# Nanobody substitutions against a Streptomyces tetratricopeptide repeat protein

The target is a tetratricopeptide repeat protein from Streptomyces: MDSTDVERRMAEAATTEEHGRYREAALLYAQLGKDVQARYGRFDPRALDAFEGVARSIRKSATT

The starting nanobody, numbered sequentially along its chain: QVQLVESGGGSVQAGGSLRLSCVASGDTSGISVYGWFRQAPGKEREGVAALLAASRITYYADSVKGRFTVSLDNAKNTVYLQMNSLKPEDTALYYCAAARAGSGTGNVIEAYDYWGQGTQVTVSA

Here is the predicted structure of the unmutated complex.
Amino acid sequence: MDSTDVERRMAEAATTEEHGRYREAALLYAQLGKDVQARYGRFDPRALDAFEGVARSIRKSATT
Amino acid sequence: QVQLVESGGGSVQAGGSLRLSCVASGDTSGISVYGWFRQAPGKEREGVAALLAASRITYYADSVKGRFTVSLDNAKNTVYLQMNSLKPEDTALYYCAAARAGSGTGNVIEAYDYWGQGTQVTVSA
Repeated sequence: MDSTDVERRMAEAATTEEHGRYREAALLYAQLGKDVQARYGRFDPRALDAFEGVARSIRKSATT
Repeated sequence: QVQLVESGGGSVQAGGSLRLSCVASGDTSGISVYGWFRQAPGKEREGVAALLAASRITYYADSVKGRFTVSLDNAKNTVYLQMNSLKPEDTALYYCAAARAGSGTGNVIEAYDYWGQGTQVTVSA
């Protein structure tokens, strides 16, 4: 997995979130974050950014 | 462009405390992650703590968990690292780092967009 794959999967998760599919978006963000950590390390900012997407999607699912 | 300036380093005996500051200036509105890293002589730079700017969720290396606390004062654009119960093995040059959402390439160090010059922490037995 390279940085182009990371960007593509982040966009997929963001689009899913935009469409209101918050549980699906959270799963996509979570898997991406874990894969980036496995590839690049636990403090990789791309992984942490994906985990921000998890937290945001969970909050949105609770308020709809 | 973002500039990061660390301060608050110094010498302290084991068991002591220090608080590091990292003042961020410039166009900070796009920063998604702040991180603290450290590098001892002859060793690789390693992650210590990180903070998500929006949610304020924090992450710590196992070696510092329970002793160090990272926080953000958004009004001052300042990231802090409170270091308690310091040990000689915490001796290192400490760096503040920041990343914008979705733009990093390369390894974890390369994926952070901005770095400070570092502040020295020395812990004597």

Every structure and binding change here is computed by a structure prediction model, and none is measured.

## CDR contacts with the target helices

Q: Do S32→Y and A54→H confer improved recognition of the target?

A: No, predicted recognition worsens sharply. S32 in CDR1 and A54 in CDR2 only graze target D49 and E52, respectively. Larger rings may not fit there, but the mutant has no reliable pose to inspect.

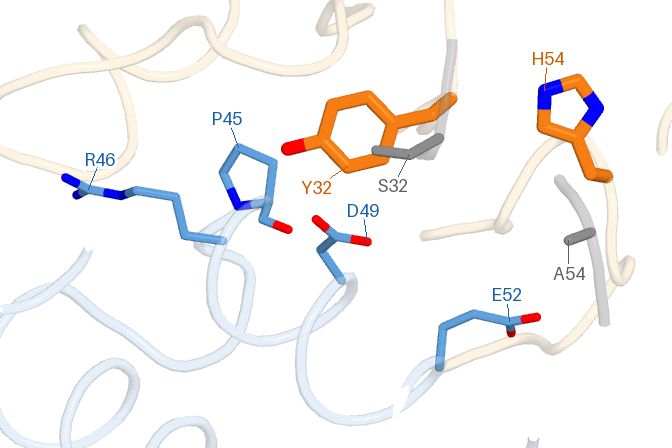
S32→Y and A54→H near target D49 and E52, with old side chains gray, new ones orange and target residues blue. The close-ups each come from a single predicted structure, whose polar contacts are dashed; the discussion ignores those that don't recur across predictions.

Q: Would T105→W with V108→F, both in CDR3, be a step backward?

A: Yes, modelled binding worsens. T105 rests on target S3, whereas tryptophan only brushes E7. Phenylalanine at 108 trades target F43 and D44 for R46. The added bulk may displace the loop, despite new packing by binder F37 and Y59.

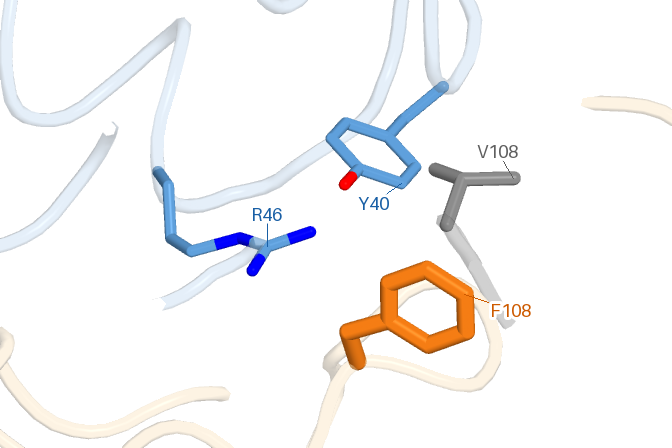
V108→F near target Y40 and R46, with the old binder overlaid on the new pose.

Q: Say we engineer G104→T into CDR3. Gain, loss, or no real change?

A: A predicted loss. The glycine backbone hydrogen-bonds to target R46, while threonine merely grazes R46 and S3. That bond may require a backbone shape that glycine adopts more easily.

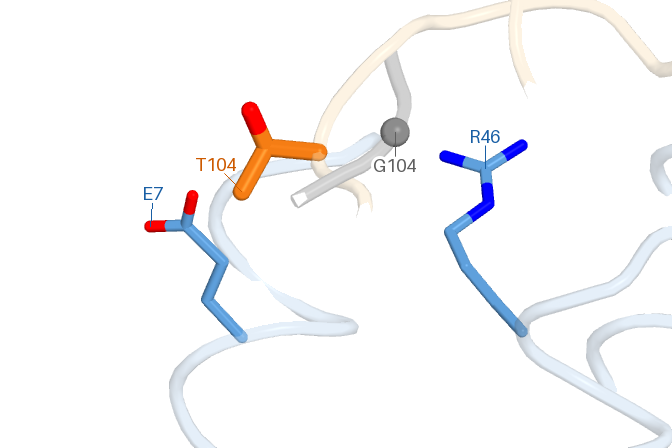
G104→T beside target E7 and R46.

Q: Hypothetically, would A99→G with Y112→F make binding worse or better?

A: Much worse, in the prediction, with no dependable pose. Both original CDR3 residues lie against target P45, and Y112 also hydrogen-bonds to the backbone of target F43. The mutant sheds a methyl and a hydroxyl, and either could matter.

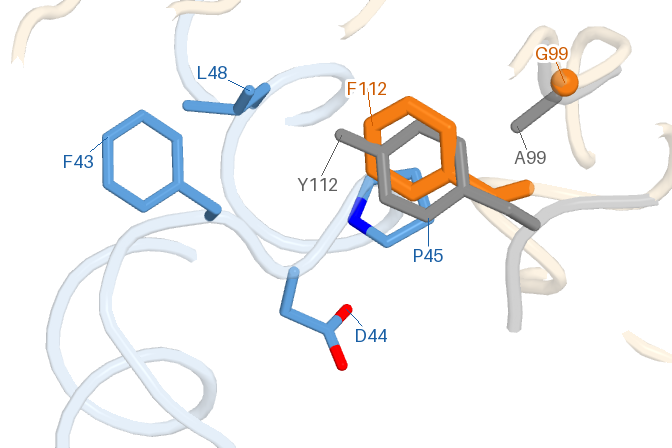
Y112→F and A99→G near target F43 and P45, overlaid on the earlier pose.

Q: Do A50→K and G102→Y improve recognition?

A: No, computed recognition falls steeply, and the binder cannot be placed reliably. A50 in CDR2 sits against target F43, and the G102 backbone in CDR3 bonds to target D49. A buried charge or an oversized ring could disrupt these close approaches.

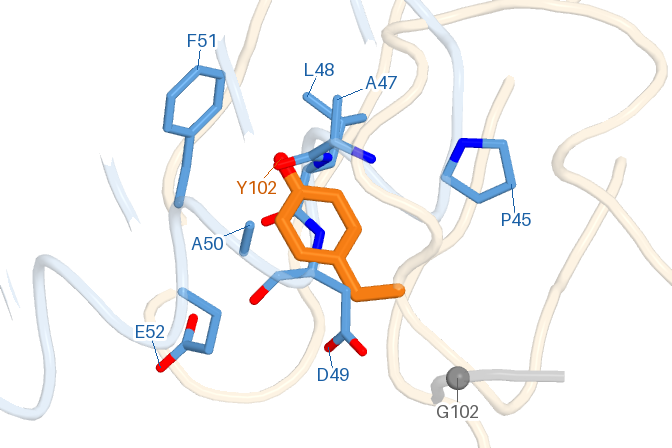
G102→Y near target L48, D49 and E52, overlaid on the earlier pose.

Q: Would G104→E with Y112→L set the binder back?

A: Yes, predicted binding worsens greatly, leaving no trustworthy pose. Glutamate might seem suited to target R46, but G104 holds that residue through its backbone. Leucine, meanwhile, cannot supply the side-chain bond from Y112 to target F43.

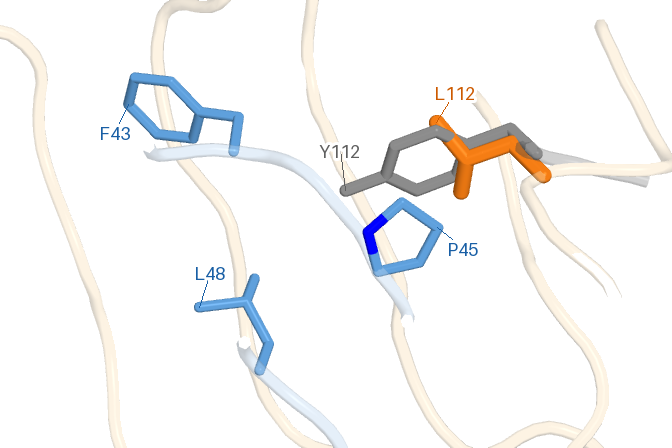
Y112→L near target F43, P45 and L48, overlaid on the earlier pose.

Q: Say we introduce Y59→S and G106→D. Gain, loss, or no real change?

A: A large predicted loss, with the pose uncertain. Y59 in CDR2 covers target L48, and the G106 backbone in CDR3 bonds to target R46. Serine removes nonpolar surface, and aspartate may strain the loop.

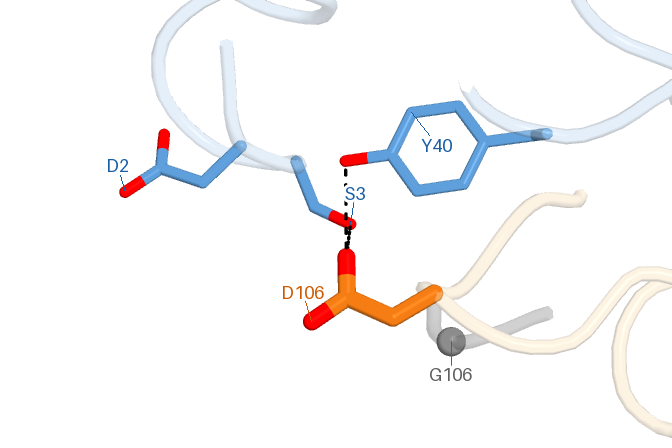
G106→D near target D2, S3 and Y40.

## Around the target's G41–D44 loop

Q: Would V33→L with V108→N make binding worse or better?

A: Worse, as modelled. Leucine in CDR1 keeps valine's packing on target P45 and L48. Asparagine gives up F43 packing but hydrogen-bonds with target Y40 and D44. Elsewhere, binder T105 leaves target S3 and G106 loses its R46 bond, which may outweigh the gains.

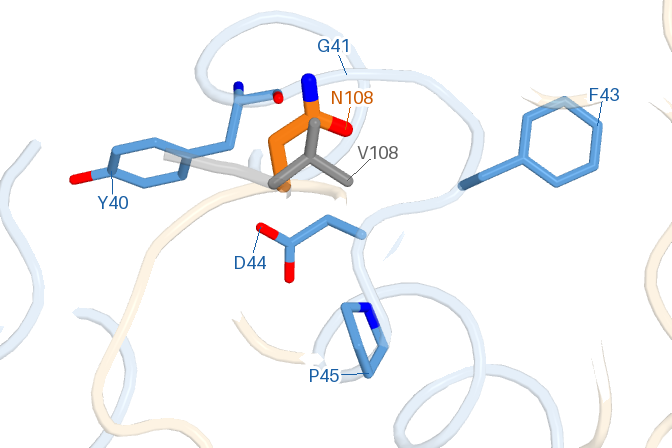
V108→N beside target Y40, F43 and D44.

Q: Do A54→R and Y112→V confer better recognition?

A: No, predicted recognition is far poorer, and no convincing pose emerges. Arginine could in principle pair with target E52, which A54 grazes. Valine, however, lacks both the ring and the hydroxyl that Y112 offers target P45 and F43.

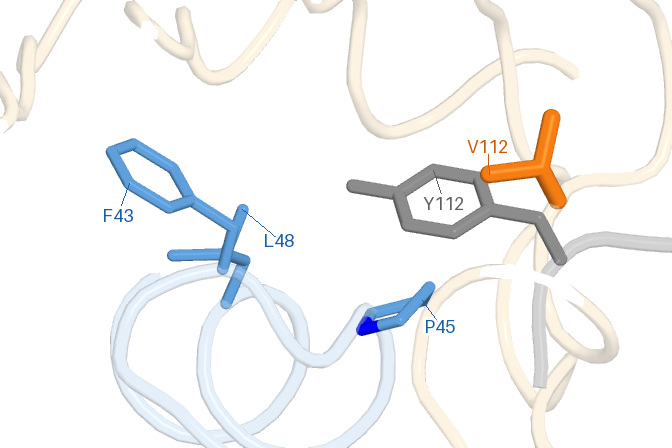
Y112→V near target F43, P45 and L48.

Q: Would N107→S in CDR3 be a step backward?

A: No, the prediction is more like standing still. Asparagine lightly touches target Y40, D44 and R46, and serine only R46, so little seems to depend on this side chain. The starting design remains the running best.

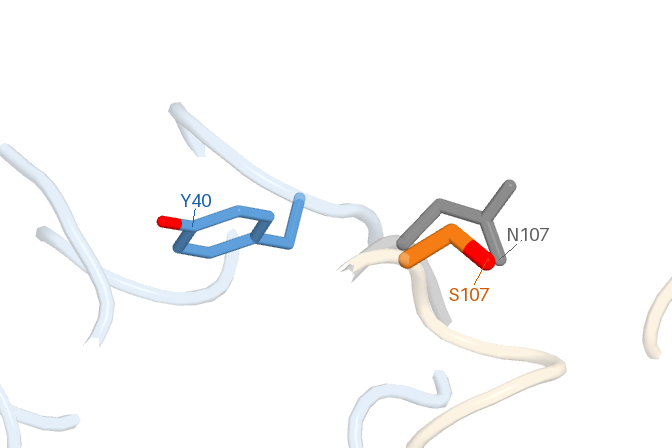
N107→S near target Y40.

Q: Say we combine Y59→L and T105→S. Gain, loss, or no real change?

A: A predicted gain, and both enter the running best. Position 59 moves from target L48 to R42 and F43, where leucine may fit the loop more snugly. S105 only skims target S3 and R46, while binder V108 adds packing on G41. Neither substitution can claim the credit alone.

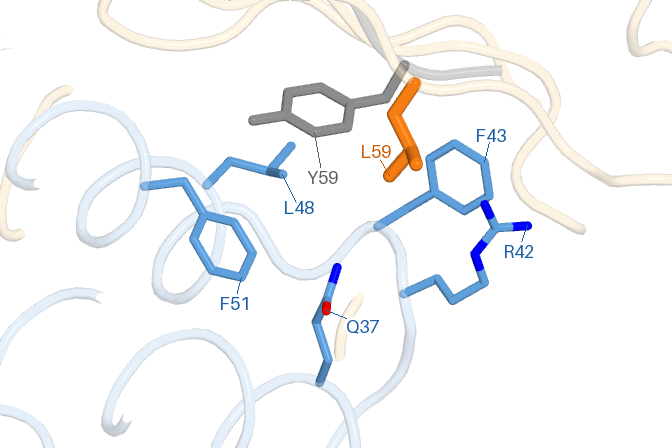
Y59→L among target R42, F43 and L48.

Q: Hypothetically, would S55→T with Y112→W make binding worse or better?

A: Worse, by prediction. S55 in CDR2 hydrogen-bonds to target E52 through both backbone and side chain, whereas threonine only leans on it. Tryptophan keeps the F43 bond and P45 packing and reaches target L48, though binder V108 leaves F43. The lost E52 bonds are a plausible cause.

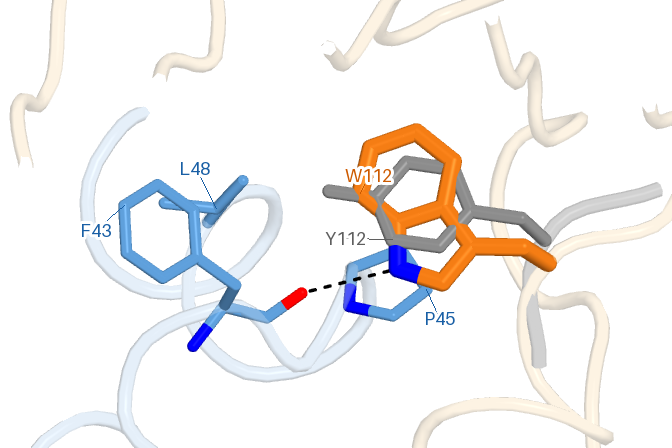
Y112→W against target F43, P45 and L48.

Q: Does N107→S improve recognition now that L59 and S105 are present?

A: No, computed recognition is essentially unaffected. Either residue just grazes target R46, and binder L52 gains packing on F51 without evident benefit. N107 stays.

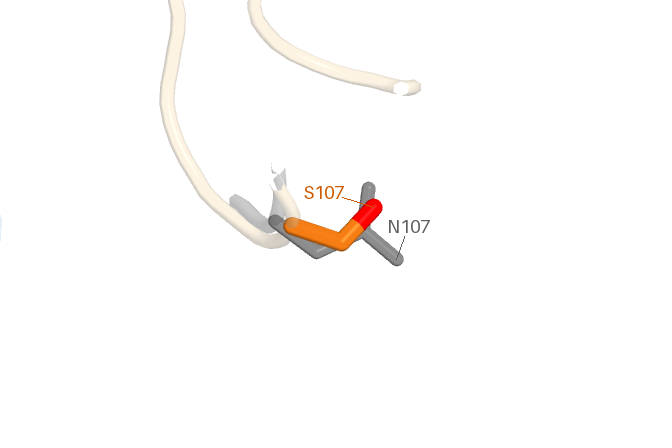
N107→S, with no target residue close enough to be drawn.

## The P45–E52 helix and the adjoining loop

Q: Would A99→H with Y112→W be a step backward?

A: No, a predicted step forward, and both join the running best. Histidine keeps the P45 packing and adds a hydrogen bond to target D49, while tryptophan preserves tyrosine's contacts. Binder A54 gains a backbone bond to E52, although V33 and V108 lose some packing. The D49 bond is a likely contributor, but is not tested alone.

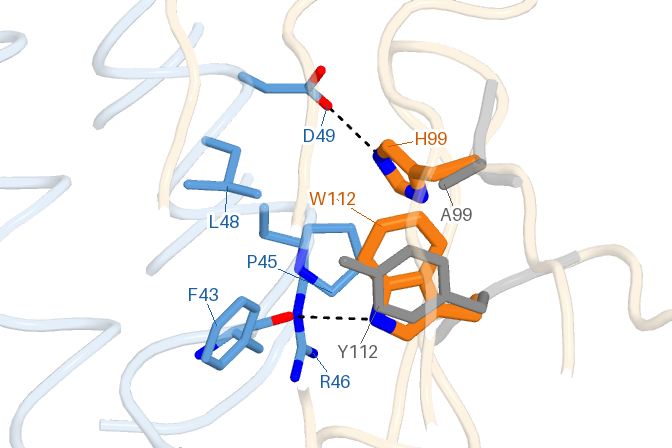
Y112→W and A99→H near target F43, P45 and D49.

Q: Say we build A50→I and L52→R into CDR2. Gain, loss, or no real change?

A: A heavy predicted loss. Isoleucine extends from target F43 to L48, and arginine forms a salt bridge with E52 while leaving F51. Yet binder A54 and S55 lose their hydrogen bonds to E52, suggesting that the larger residues disturb a better arrangement.

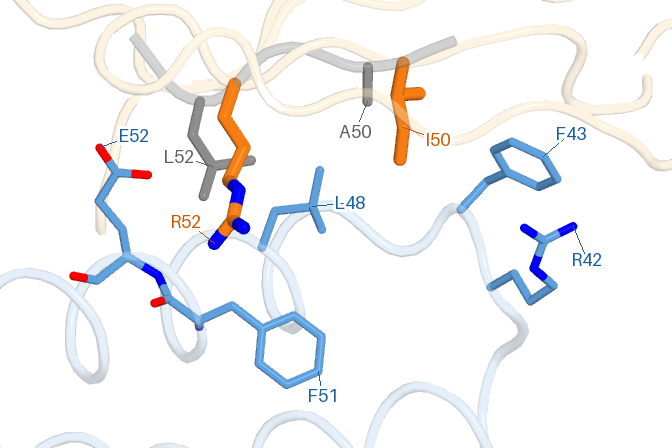
L52→R and A50→I near target F43, L48 and E52.

Q: Would V108→T make binding worse or better?

A: Better, in the model, and it is carried forward. Valine packs against target F43 and D44. Threonine retains the D44 packing and hydrogen-bonds to D44 and the Y40 backbone. It appears to satisfy these polar groups while keeping valine's compact shape.

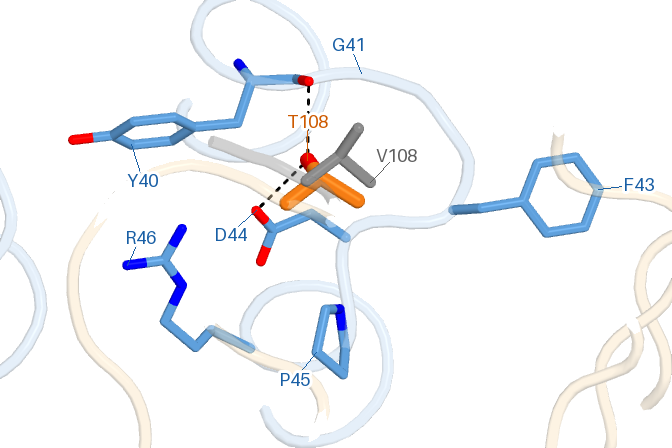
V108→T beside target Y40, F43 and D44.

Q: Do L52→M and W112→Y confer improved recognition?

A: Yes, predicted recognition improves, and the running best takes both. Methionine keeps leucine's contacts with target L48 and E52 but drops F51. Tyrosine retains the F43 bond and P45 packing, and binder V33 regains P45. These modest shifts do not clearly explain the gain.

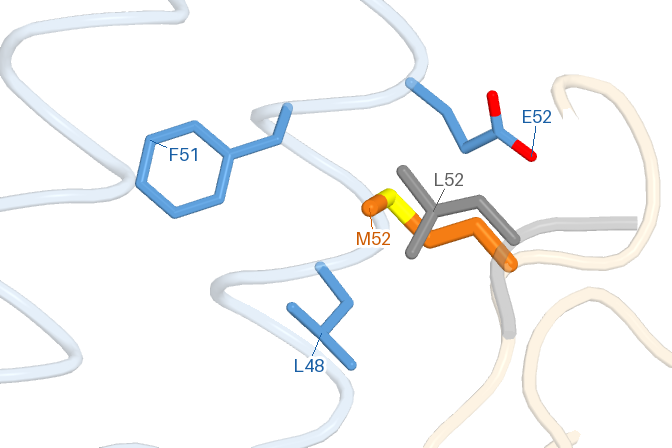
L52→M near target L48, F51 and E52.

Q: Would G102→A with S103→T in CDR3 set the binder back?

A: Yes, modelled binding worsens. G102 bonds to target D49 and S103 grazes R46, but neither replacement holds a lasting contact. Binder T108 and A54 also lose their hydrogen bonds, so a change in loop shape may spread across the interface.

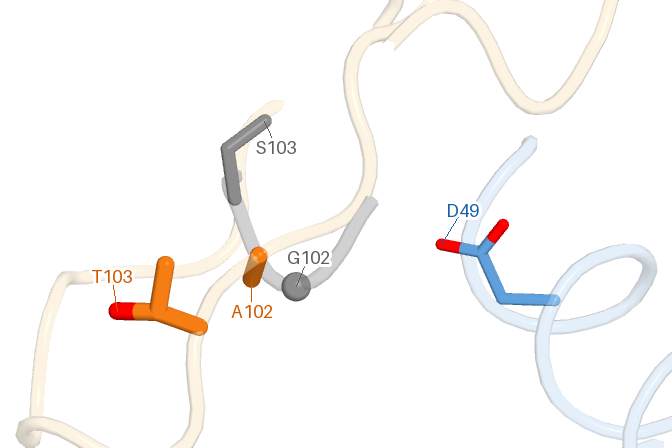
G102→A and S103→T near target D49.

## What the target wants

The best design overall carries L52→M, Y59→L, A99→H, T105→S and V108→T, with Y112 restored. It has a confidently modelled interface and is predicted to bind far better than the start.

Its sequence: QVQLVESGGGSVQAGGSLRLSCVASGDTSGISVYGWFRQAPGKEREGVAALMAASRITLYADSVKGRFTVSLDNAKNTVYLQMNSLKPEDTALYYCAAHRAGSGSGNTIEAYDYWGQGTQVTVSA

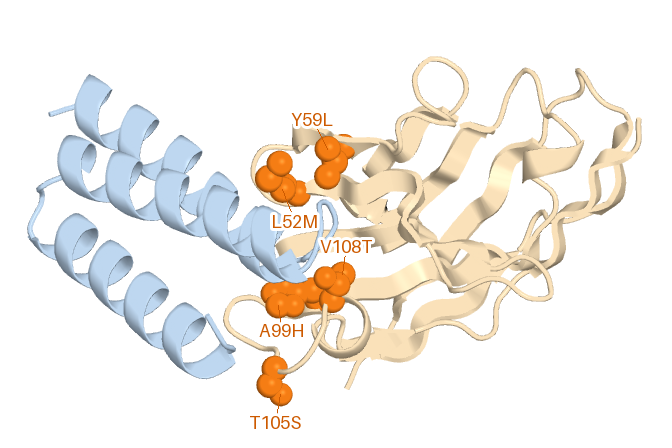
The final complex, with the target pale blue, the binder pale orange and side chains that differ from the start as orange spheres.

The predictions favor nonpolar cover for target F43, P45 and L48, supplied by binder V33, A50, M52, L59, A61 and A111. At binder position 112 they favor an aromatic hydrogen-bond donor, tyrosine or tryptophan, that rests on P45 and reaches the F43 backbone.

Around this patch, they favor well-placed polar partners. Binder H99 and S32 meet target D49, S55 and the A54 backbone meet E52, and compact T108 meets D44 and Y40. Framework D62 and the Y60 backbone hold target R42 in both the starting and final designs, though neither is varied. Binder position 107 tolerates asparagine or serine.

The predictions argue against replacing the CDR3 glycines at 102, 104 and 106, enlarging A50 or A54, or trading the hydrogen bonds to target E52 for a salt bridge. Most of these warnings come from paired substitutions, and only G104→T is tested alone.